# Interface preferences of a minibinder against a DUF1617 protein

The target is a DUF1617 family protein from Ligilactobacillus aviarius. Its binding site is formed mainly by helices, with contributions from a strand and loops, and mixes hydrophobic side chains with charged ones.

Target sequence: NLKMEIKNGEITAYVEFLQKLNLKSRASRGRTKLIKLLQKKIDEYNADIASLRDEYFKKDDKGNFVQENGTLVVKDGVSVGEAQAEADKLTNENAVVLLDEYEQQIKAMYQALDEYDGELSGIDATIYDDLMEKLEQAQK

Starting minibinder, 75 residues: MKDIEEVYKIYLKLQDLTDEELRKLRDSMSKEDQEELVNLFKKVQFMFTLLGKNAELYPYEFKYFILVFINIFEE

Co-folded model of the target and the binder:
């Protein structure tokens, strides 16, 4: 079983990082397939967040969320701290990404990333390390 | 908005620190200061979560740094 476990809050950064890479041929196709799988998990996470917004935050008569100073307003009697705790749980939950369907293309992508000779600075270096560790763990 | 700007300024100062350097920073602070700082970062993370698609207006590097920072301070 090839699978990756990624916190929901991390997934978008992986997609943004992967989109920037100059990859050839089979590695590029593997990158595209991985992004497709990750985007599906992003959509699921966004749906869960949308449900959280509906549960905790006030809407006006037209169904739009009420804002004060650009910030959503909780429903009467609702704890902001409770809403935040629930959002934190969703952000930190692991999404499970099954890689089996595209195993060989994703392995080609991994090999290209392992041989990557471009300079990575700051946060991109951290994202690269985290992504590579998750891809390596997926093969266990 | 004020909290986002404050956290962004901190990000600009700390963005190149390794995980180990961030741990050293954490350990140099009182527990009270550690809790105050991580709560500020969590508040901003919460704001980005609620923005949904509009959070795309902010750099992914900044949002990812917030995740790393919180994880380290809450180890």
């Amino acid at each position: 079983n090839l699978k990756m476990e990624i916190k929901n809050g991390e997934i978008t950064a992986y997609v943004e990082f992967l989109q920037k890479l100059n990859l050839k041929s089979r590695a590029s196709r593997g990158r595209t397939k991985l992004i497709k799988l990750l985007q599906k998990k992003i959509d699921e996470y966004n749906a869960d967040i949308a449900s959280l917004r509906d549960e905790y935050f006030k809407k006006d008569d037209k169904g739009n969320f009420v804002q004060e100073n650009g910030t959503l307003v909780v429903k009467d009697g609702v704890s902001v701290g409770e809403a935040q705790a629930e959002a934190d749980k969703l952000t930190n939950e692991n999404a499970v990404v099954l890689l089996d369907e595209y195993e060989q293309q994703i392995k080609a992508m991994y090999q290209a990333l392992d041989e990557y000779d471009g300079e990575l600075s700051g946060i991109d270096a951290t994202i690269y390390d985290d992504l590579m560790e998750k891809l390596e763990q997926a093969q266990k | 908005m004020k909290d986002i700007e404050e956290v962004y300024k901190i990000y600009l100062k700390l963005q190149d620190l390794t995980d180990e350097e961030l741990r050293k920073l954490r350990d140099s602070m009182s527990k009270e200061d550690q809790e105050e700082l991580v709560n500020l970062f969590k508040k901003v993370q919460f704001m980005f979560t609620l923005l949904g698609k509009n959070a795309e207006l902010y750099p992914y590097e900044f949002k990812y740094f917030i995740l790393v920072f919180i994880n380290i301070f809450e180890e």

All structures are computer models, and effects on binding are estimated from those models rather than measured. Each design is compared with the baseline, the best design up to that point. Substitutions always refer to the binder.

## The contact face of helix 4

The first design, N71H, is predicted to weaken binding greatly. N71, on binder helix 4, hydrogen bonds to K7 on a target strand, whereas the histidine variant cannot be placed reliably on the target. The bulkier ring may be unable to reproduce the amide's bonding geometry.

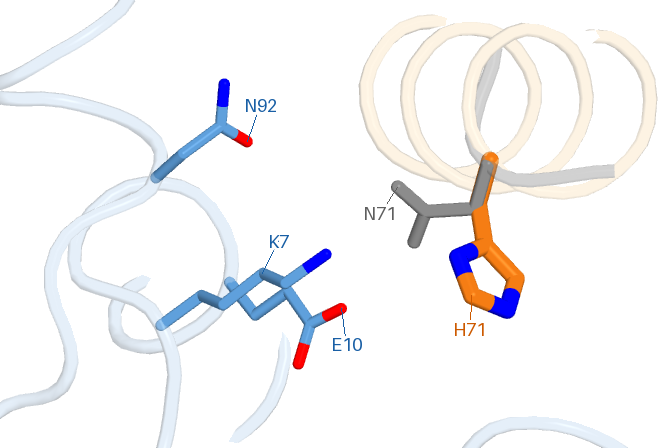
N71H near target K7, E10 and N92, with the old side chain in gray, the new one in orange and target residues in blue. These views use one predicted model apiece and draw its polar contacts as dashes; the description keeps to bonds found in a majority of the models.

On the same helix, F65I is predicted to be neutral. Both side chains rest against target I123, which suggests that this hydrophobic contact does not require a ring. The baseline keeps F65.

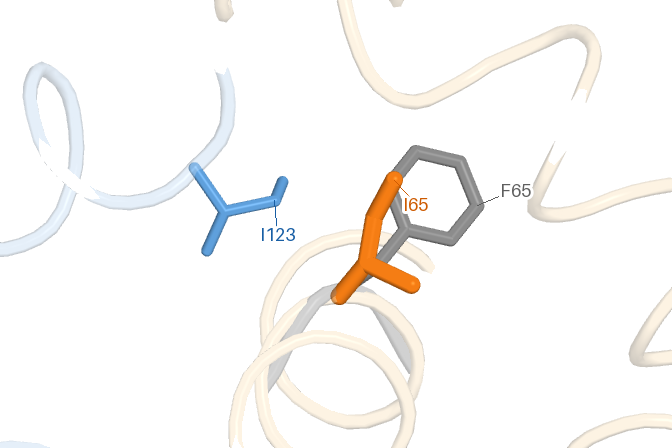
F65I beside target I123.

Y60M is predicted to be strongly deleterious. Binder Y60 lies against target A13, E16 and I127 and hydrogen bonds to K20 and D124. With methionine, no dependable binding mode emerges, plausibly because it supplies neither the broad ring nor the hydroxyl.

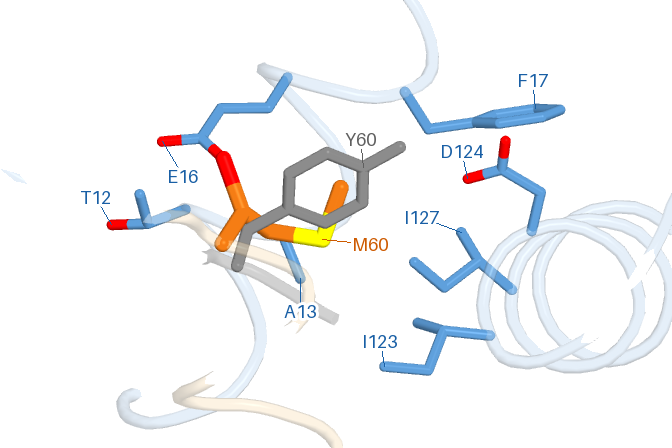
Y60M among target residues including A13, E16, D124 and I127.

## Helices 1 and 3 alongside helix 4

Pairing Y11W in helix 1 with L50V in helix 3 leaves predicted binding essentially unchanged. Y11 only grazes target I123, and W11 makes no consistent contact. L50 touches target F57, while V50 also reaches I49 and L52 and forms a backbone hydrogen bond to R53. Nearby, binder L51 gains target F57 and L72, and binder T49 trades its contact with I49 for a backbone hydrogen bond to R53. These rearrangements bring no net benefit, and the pair is set aside.

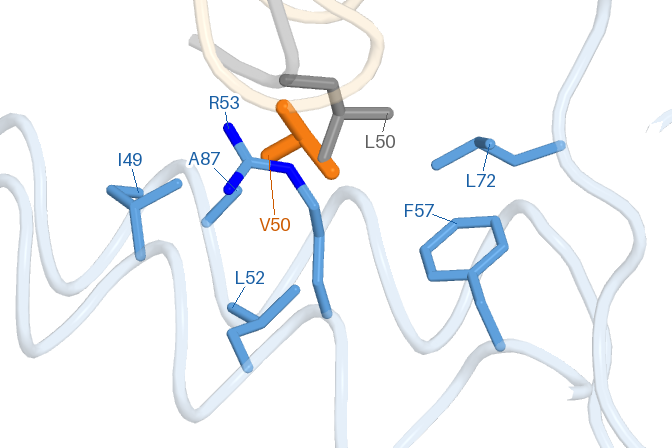
L50V with target I49, L52, R53, F57, L72 and A87.

Q15H in helix 1, combined with Y60K, is predicted to weaken binding severely. Binder Q15 is marginal to target G122 and I123, whereas Y60 is closely engaged, and the variant has no reliable placement. Loss of the tyrosine is the likelier cause, although this design does not separate the two.

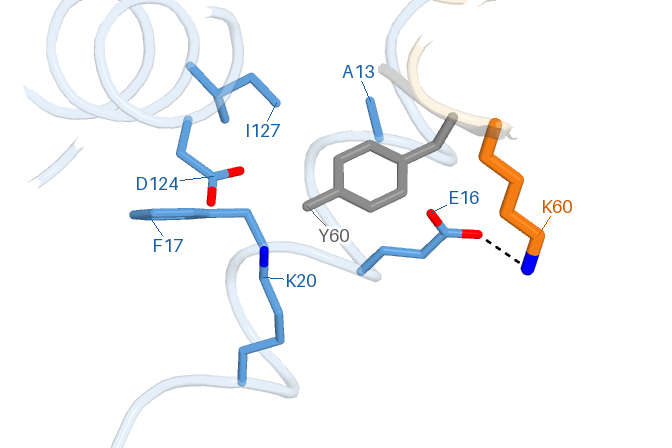
Y60K near target A13, E16, K20, D124 and I127.

Together, Y60M and L67N are also predicted to be highly deleterious. Binder L67 normally covers target G9 and E10, and the double variant yields no convincing complex. Because Y60M alone already has this effect, little can be inferred about asparagine at position 67.

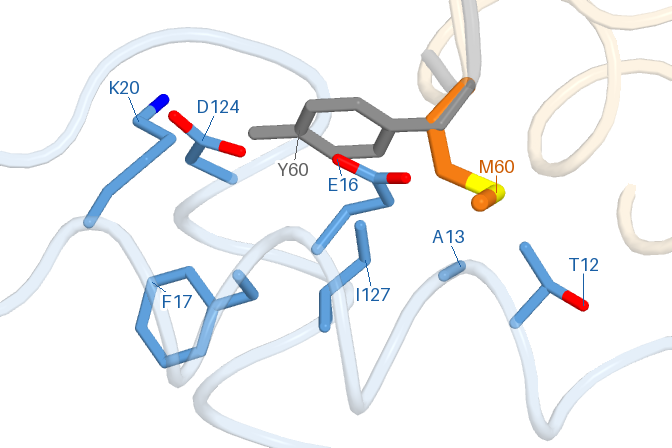
Y60M near target E16, K20, D124 and I127, with the variant overlaid on the baseline pose.

With Y60R, predicted binding again weakens sharply. Arginine could in principle pair with target E16 or D124, but the modelled complex is too uncertain to assign contacts. Taken with methionine and lysine, this suggests that a long, flexible chain is a poor replacement for tyrosine, whether or not it is positively charged.

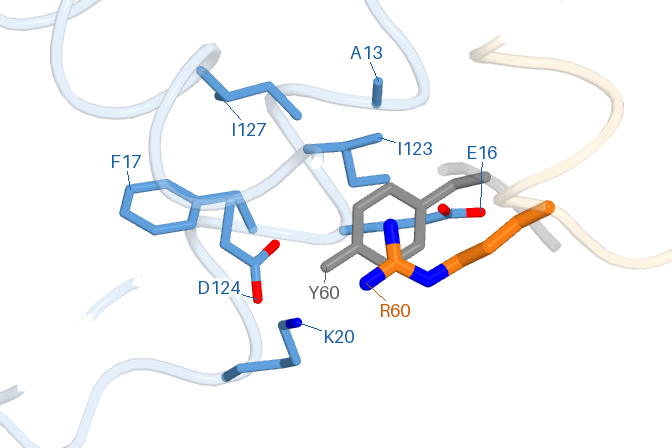
Y60R with target residues including E16, K20, D124 and I127.

The helix 3 substitutions F46Y and L50F are jointly predicted to be deleterious. F46 lies over target A83, Q84 and A87; Y46 keeps A83 and Q84, loses A87 and adds F57 and V80. F50 retains target F57 and extends to I49, L52, R53 and A87. Wider contact is therefore not necessarily a better fit. The enlarged side chains may compete for space, though neither can be blamed individually.

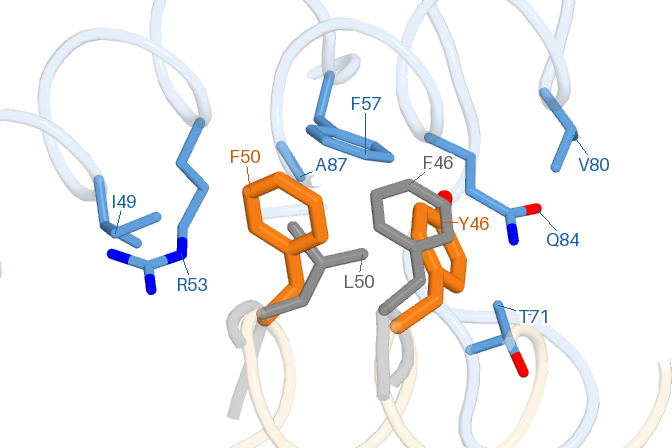
F46Y and L50F near target I49, R53, F57, V80, Q84 and A87.

L67F, on helix 4, is predicted to strengthen binding. Phenylalanine preserves the leucine's contacts with target G9 and E10 and adds K7 and T91, while binder T49 gains a backbone hydrogen bond to target R53. The flat ring probably covers more of the surface beside the glycine, which has no side chain to obstruct it. This design becomes the baseline.

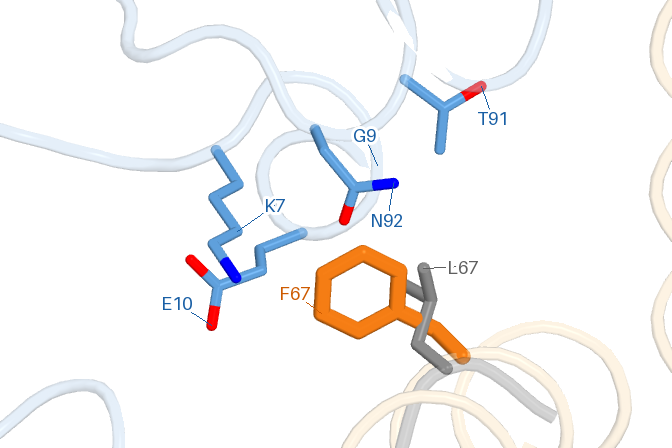
L67F with target K7, G9, E10, T91 and N92.

A design carrying K43H and F46Q in helix 3 is predicted to weaken binding greatly. K43 merely brushes target Q84, but F46 covers A83, Q84 and A87, and the variant cannot be positioned with confidence. Exchanging that hydrophobic ring for a polar amide is a plausible cause, although a contribution from K43H cannot be excluded.

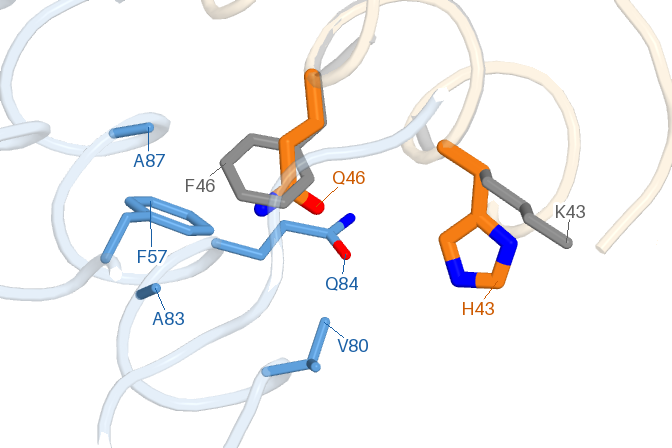
F46Q and K43H near target A83, Q84 and A87, with the variant overlaid on the baseline pose.

For Y64H, on helix 4, the predicted effect is strongly deleterious. Y64 contacts target E10, A13, I123 and I127 and hydrogen bonds to D130. Histidine retains only A13 and I127, apparently being too short to span the hydrophobic surface and reach the carboxylate.

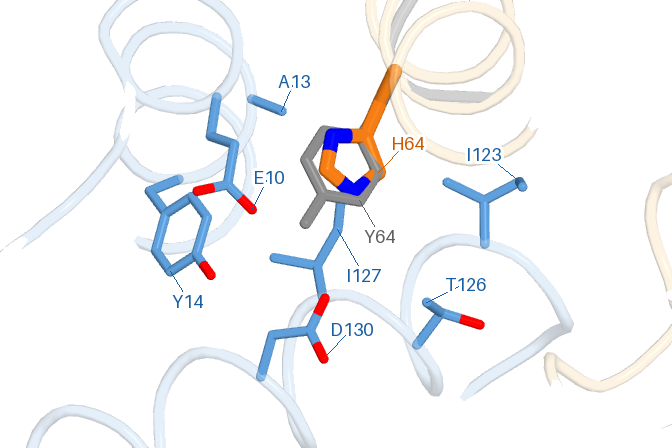
Y64H among target residues including E10, A13, I123, I127 and D130.

Made alone, L50V is predicted to be beneficial, and it joins the baseline. L50 here touches target F57 and L72, whereas V50 contacts I49, L52 and F57 and makes a backbone hydrogen bond to R53. Binder L51 picks up target F57 and L72, and binder K42 forms a salt bridge with target D88, although binder T49 loses target I49. The smaller side chain may let helix 3 settle more favorably. Its earlier neutral result could reflect an offsetting cost of Y11W, but that design also lacks L67F.

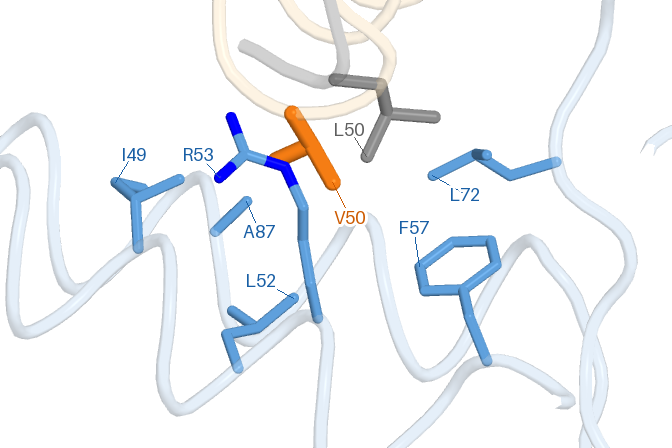
L50V amid target I49, L52, R53, F57, L72 and A87.

## Around target D124 and D130

D19K in helix 2, together with E61Q in helix 4, is predicted to strengthen binding. Both original residues place negative charge beside a target carboxylate, D19 near D130 and E61 near D124. K19 instead forms a salt bridge with D130 and touches target T126, while Q61 keeps its contact with target I123 and both touches and hydrogen bonds to D124.

Elsewhere, binder Y60 gains packing against target F17 and K20, and binder Y64 gains a hydrogen bond to target E10. Binder Y11 loses target I123, and binder K53 loses a hydrogen bond to target T71. Relief of charge repulsion probably explains the gain, though each substitution's share is unknown. Both are carried forward.

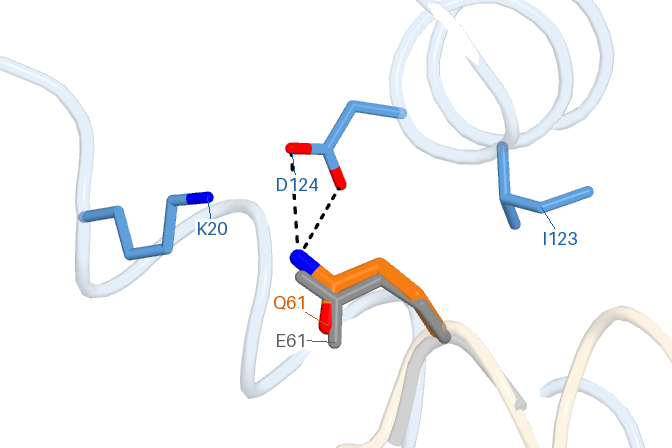
E61Q beside target K20, I123 and D124.

Combining K19E with Q45I in helix 3 is predicted to weaken binding. E19 gives up the contact with target T126 and replaces the salt bridge to D130 with like charges. Position 45 stays peripheral, with glutamine skimming target D88 and T91 and isoleucine only T91. Binder K42 loses its salt bridge, and binder Y64 exchanges its hydrogen bond to target E10 and its packing against Y14 for a hydrogen bond to Y14. Renewed repulsion fits the result, but K19E is not tested alone.

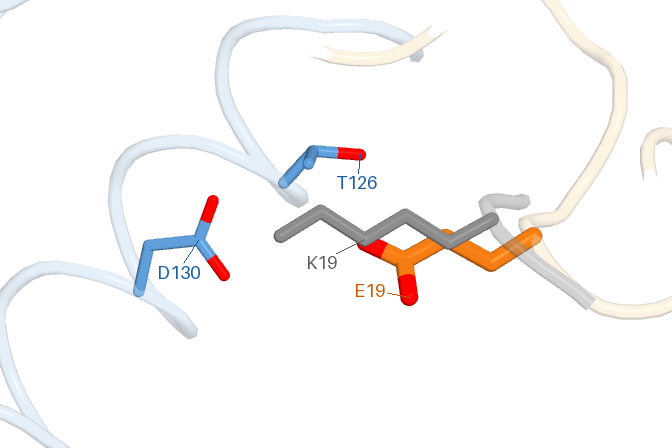
K19E beside target T126 and D130.

## Helix 3, the adjoining loop and helix 4

L51E in helix 3 and K53I in the following loop are predicted to be neutral as a pair. E51 loses the leucine's contact with target F57 but stays against L72 and hydrogen bonds to its backbone. K53 scarcely reaches target G70, whereas I53 rests on T71. Gains and losses may cancel, and the baseline is unchanged.

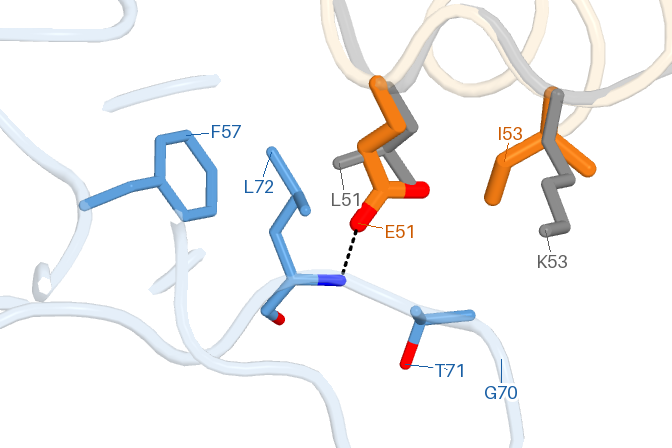
L51E and K53I with target F57, G70, T71 and L72.

K43T makes no appreciable difference to predicted binding and is not retained. Lysine and threonine both make only glancing contact with target Q84. This tolerance is consistent with F46Q being the costly partner of K43H, although threonine need not behave like histidine.

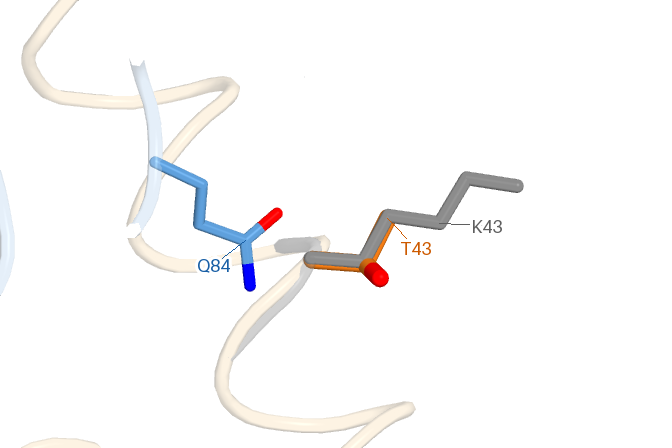
K43T beside target Q84.

Y60K with V68S, both on helix 4, is predicted to be deleterious. K60 contacts target T12 and forms a salt bridge with E16, but forfeits the tyrosine's packing against A13, F17, K20 and I127 and its hydrogen bond to D124. Neither V68 nor S68 contacts the target consistently. Binder K42 also loses its salt bridge to target D88, binder Q61 its packing against D124, and binder Y64 its hydrogen bond to E10. The new charge pair seems insufficient to replace the ring, though an indirect effect of V68S remains possible.

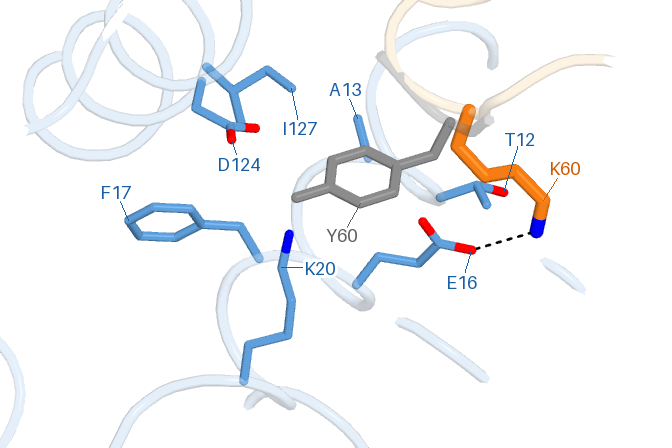
Y60K among target T12, A13, E16, F17, K20, D124 and I127.

## The interface as a whole

The best design carries D19K, L50V, E61Q and L67F. Its interface is modelled with confidence, and it is predicted to bind far more strongly than the starting design.

Final sequence: MKDIEEVYKIYLKLQDLTKEELRKLRDSMSKEDQEELVNLFKKVQFMFTVLGKNAELYPYQFKYFIFVFINIFEE

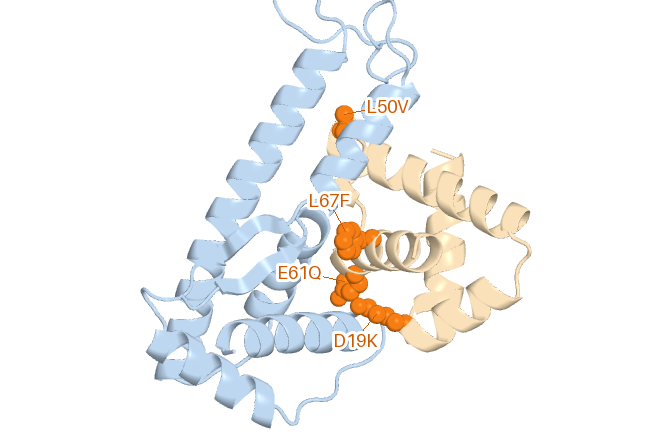
The final complex, with the target in pale blue, the binder in pale orange and side chains that differ from the start as orange spheres.

The predictions favor an aromatic face on binder helix 4, with tyrosines at 60 and 64 that combine packing with hydrogen bonds, and phenylalanine at 67. Asparagine is preferred to histidine at 71, while position 65 accepts either phenylalanine or isoleucine. On helix 3 they favor a compact valine at 50 and, on the evidence of paired substitutions, phenylalanine at 46. Positions 43, 51 and 53 appear more tolerant. Near target D130 and D124, the preferred binder combination is a positive lysine at 19 and a neutral glutamine at 61.

The same predictions argue against flexible replacements for binder Y60, a shorter ring at 64, a polar amide at 46, enlarging 46 and 50 together, and acidic side chains facing target D124 and D130.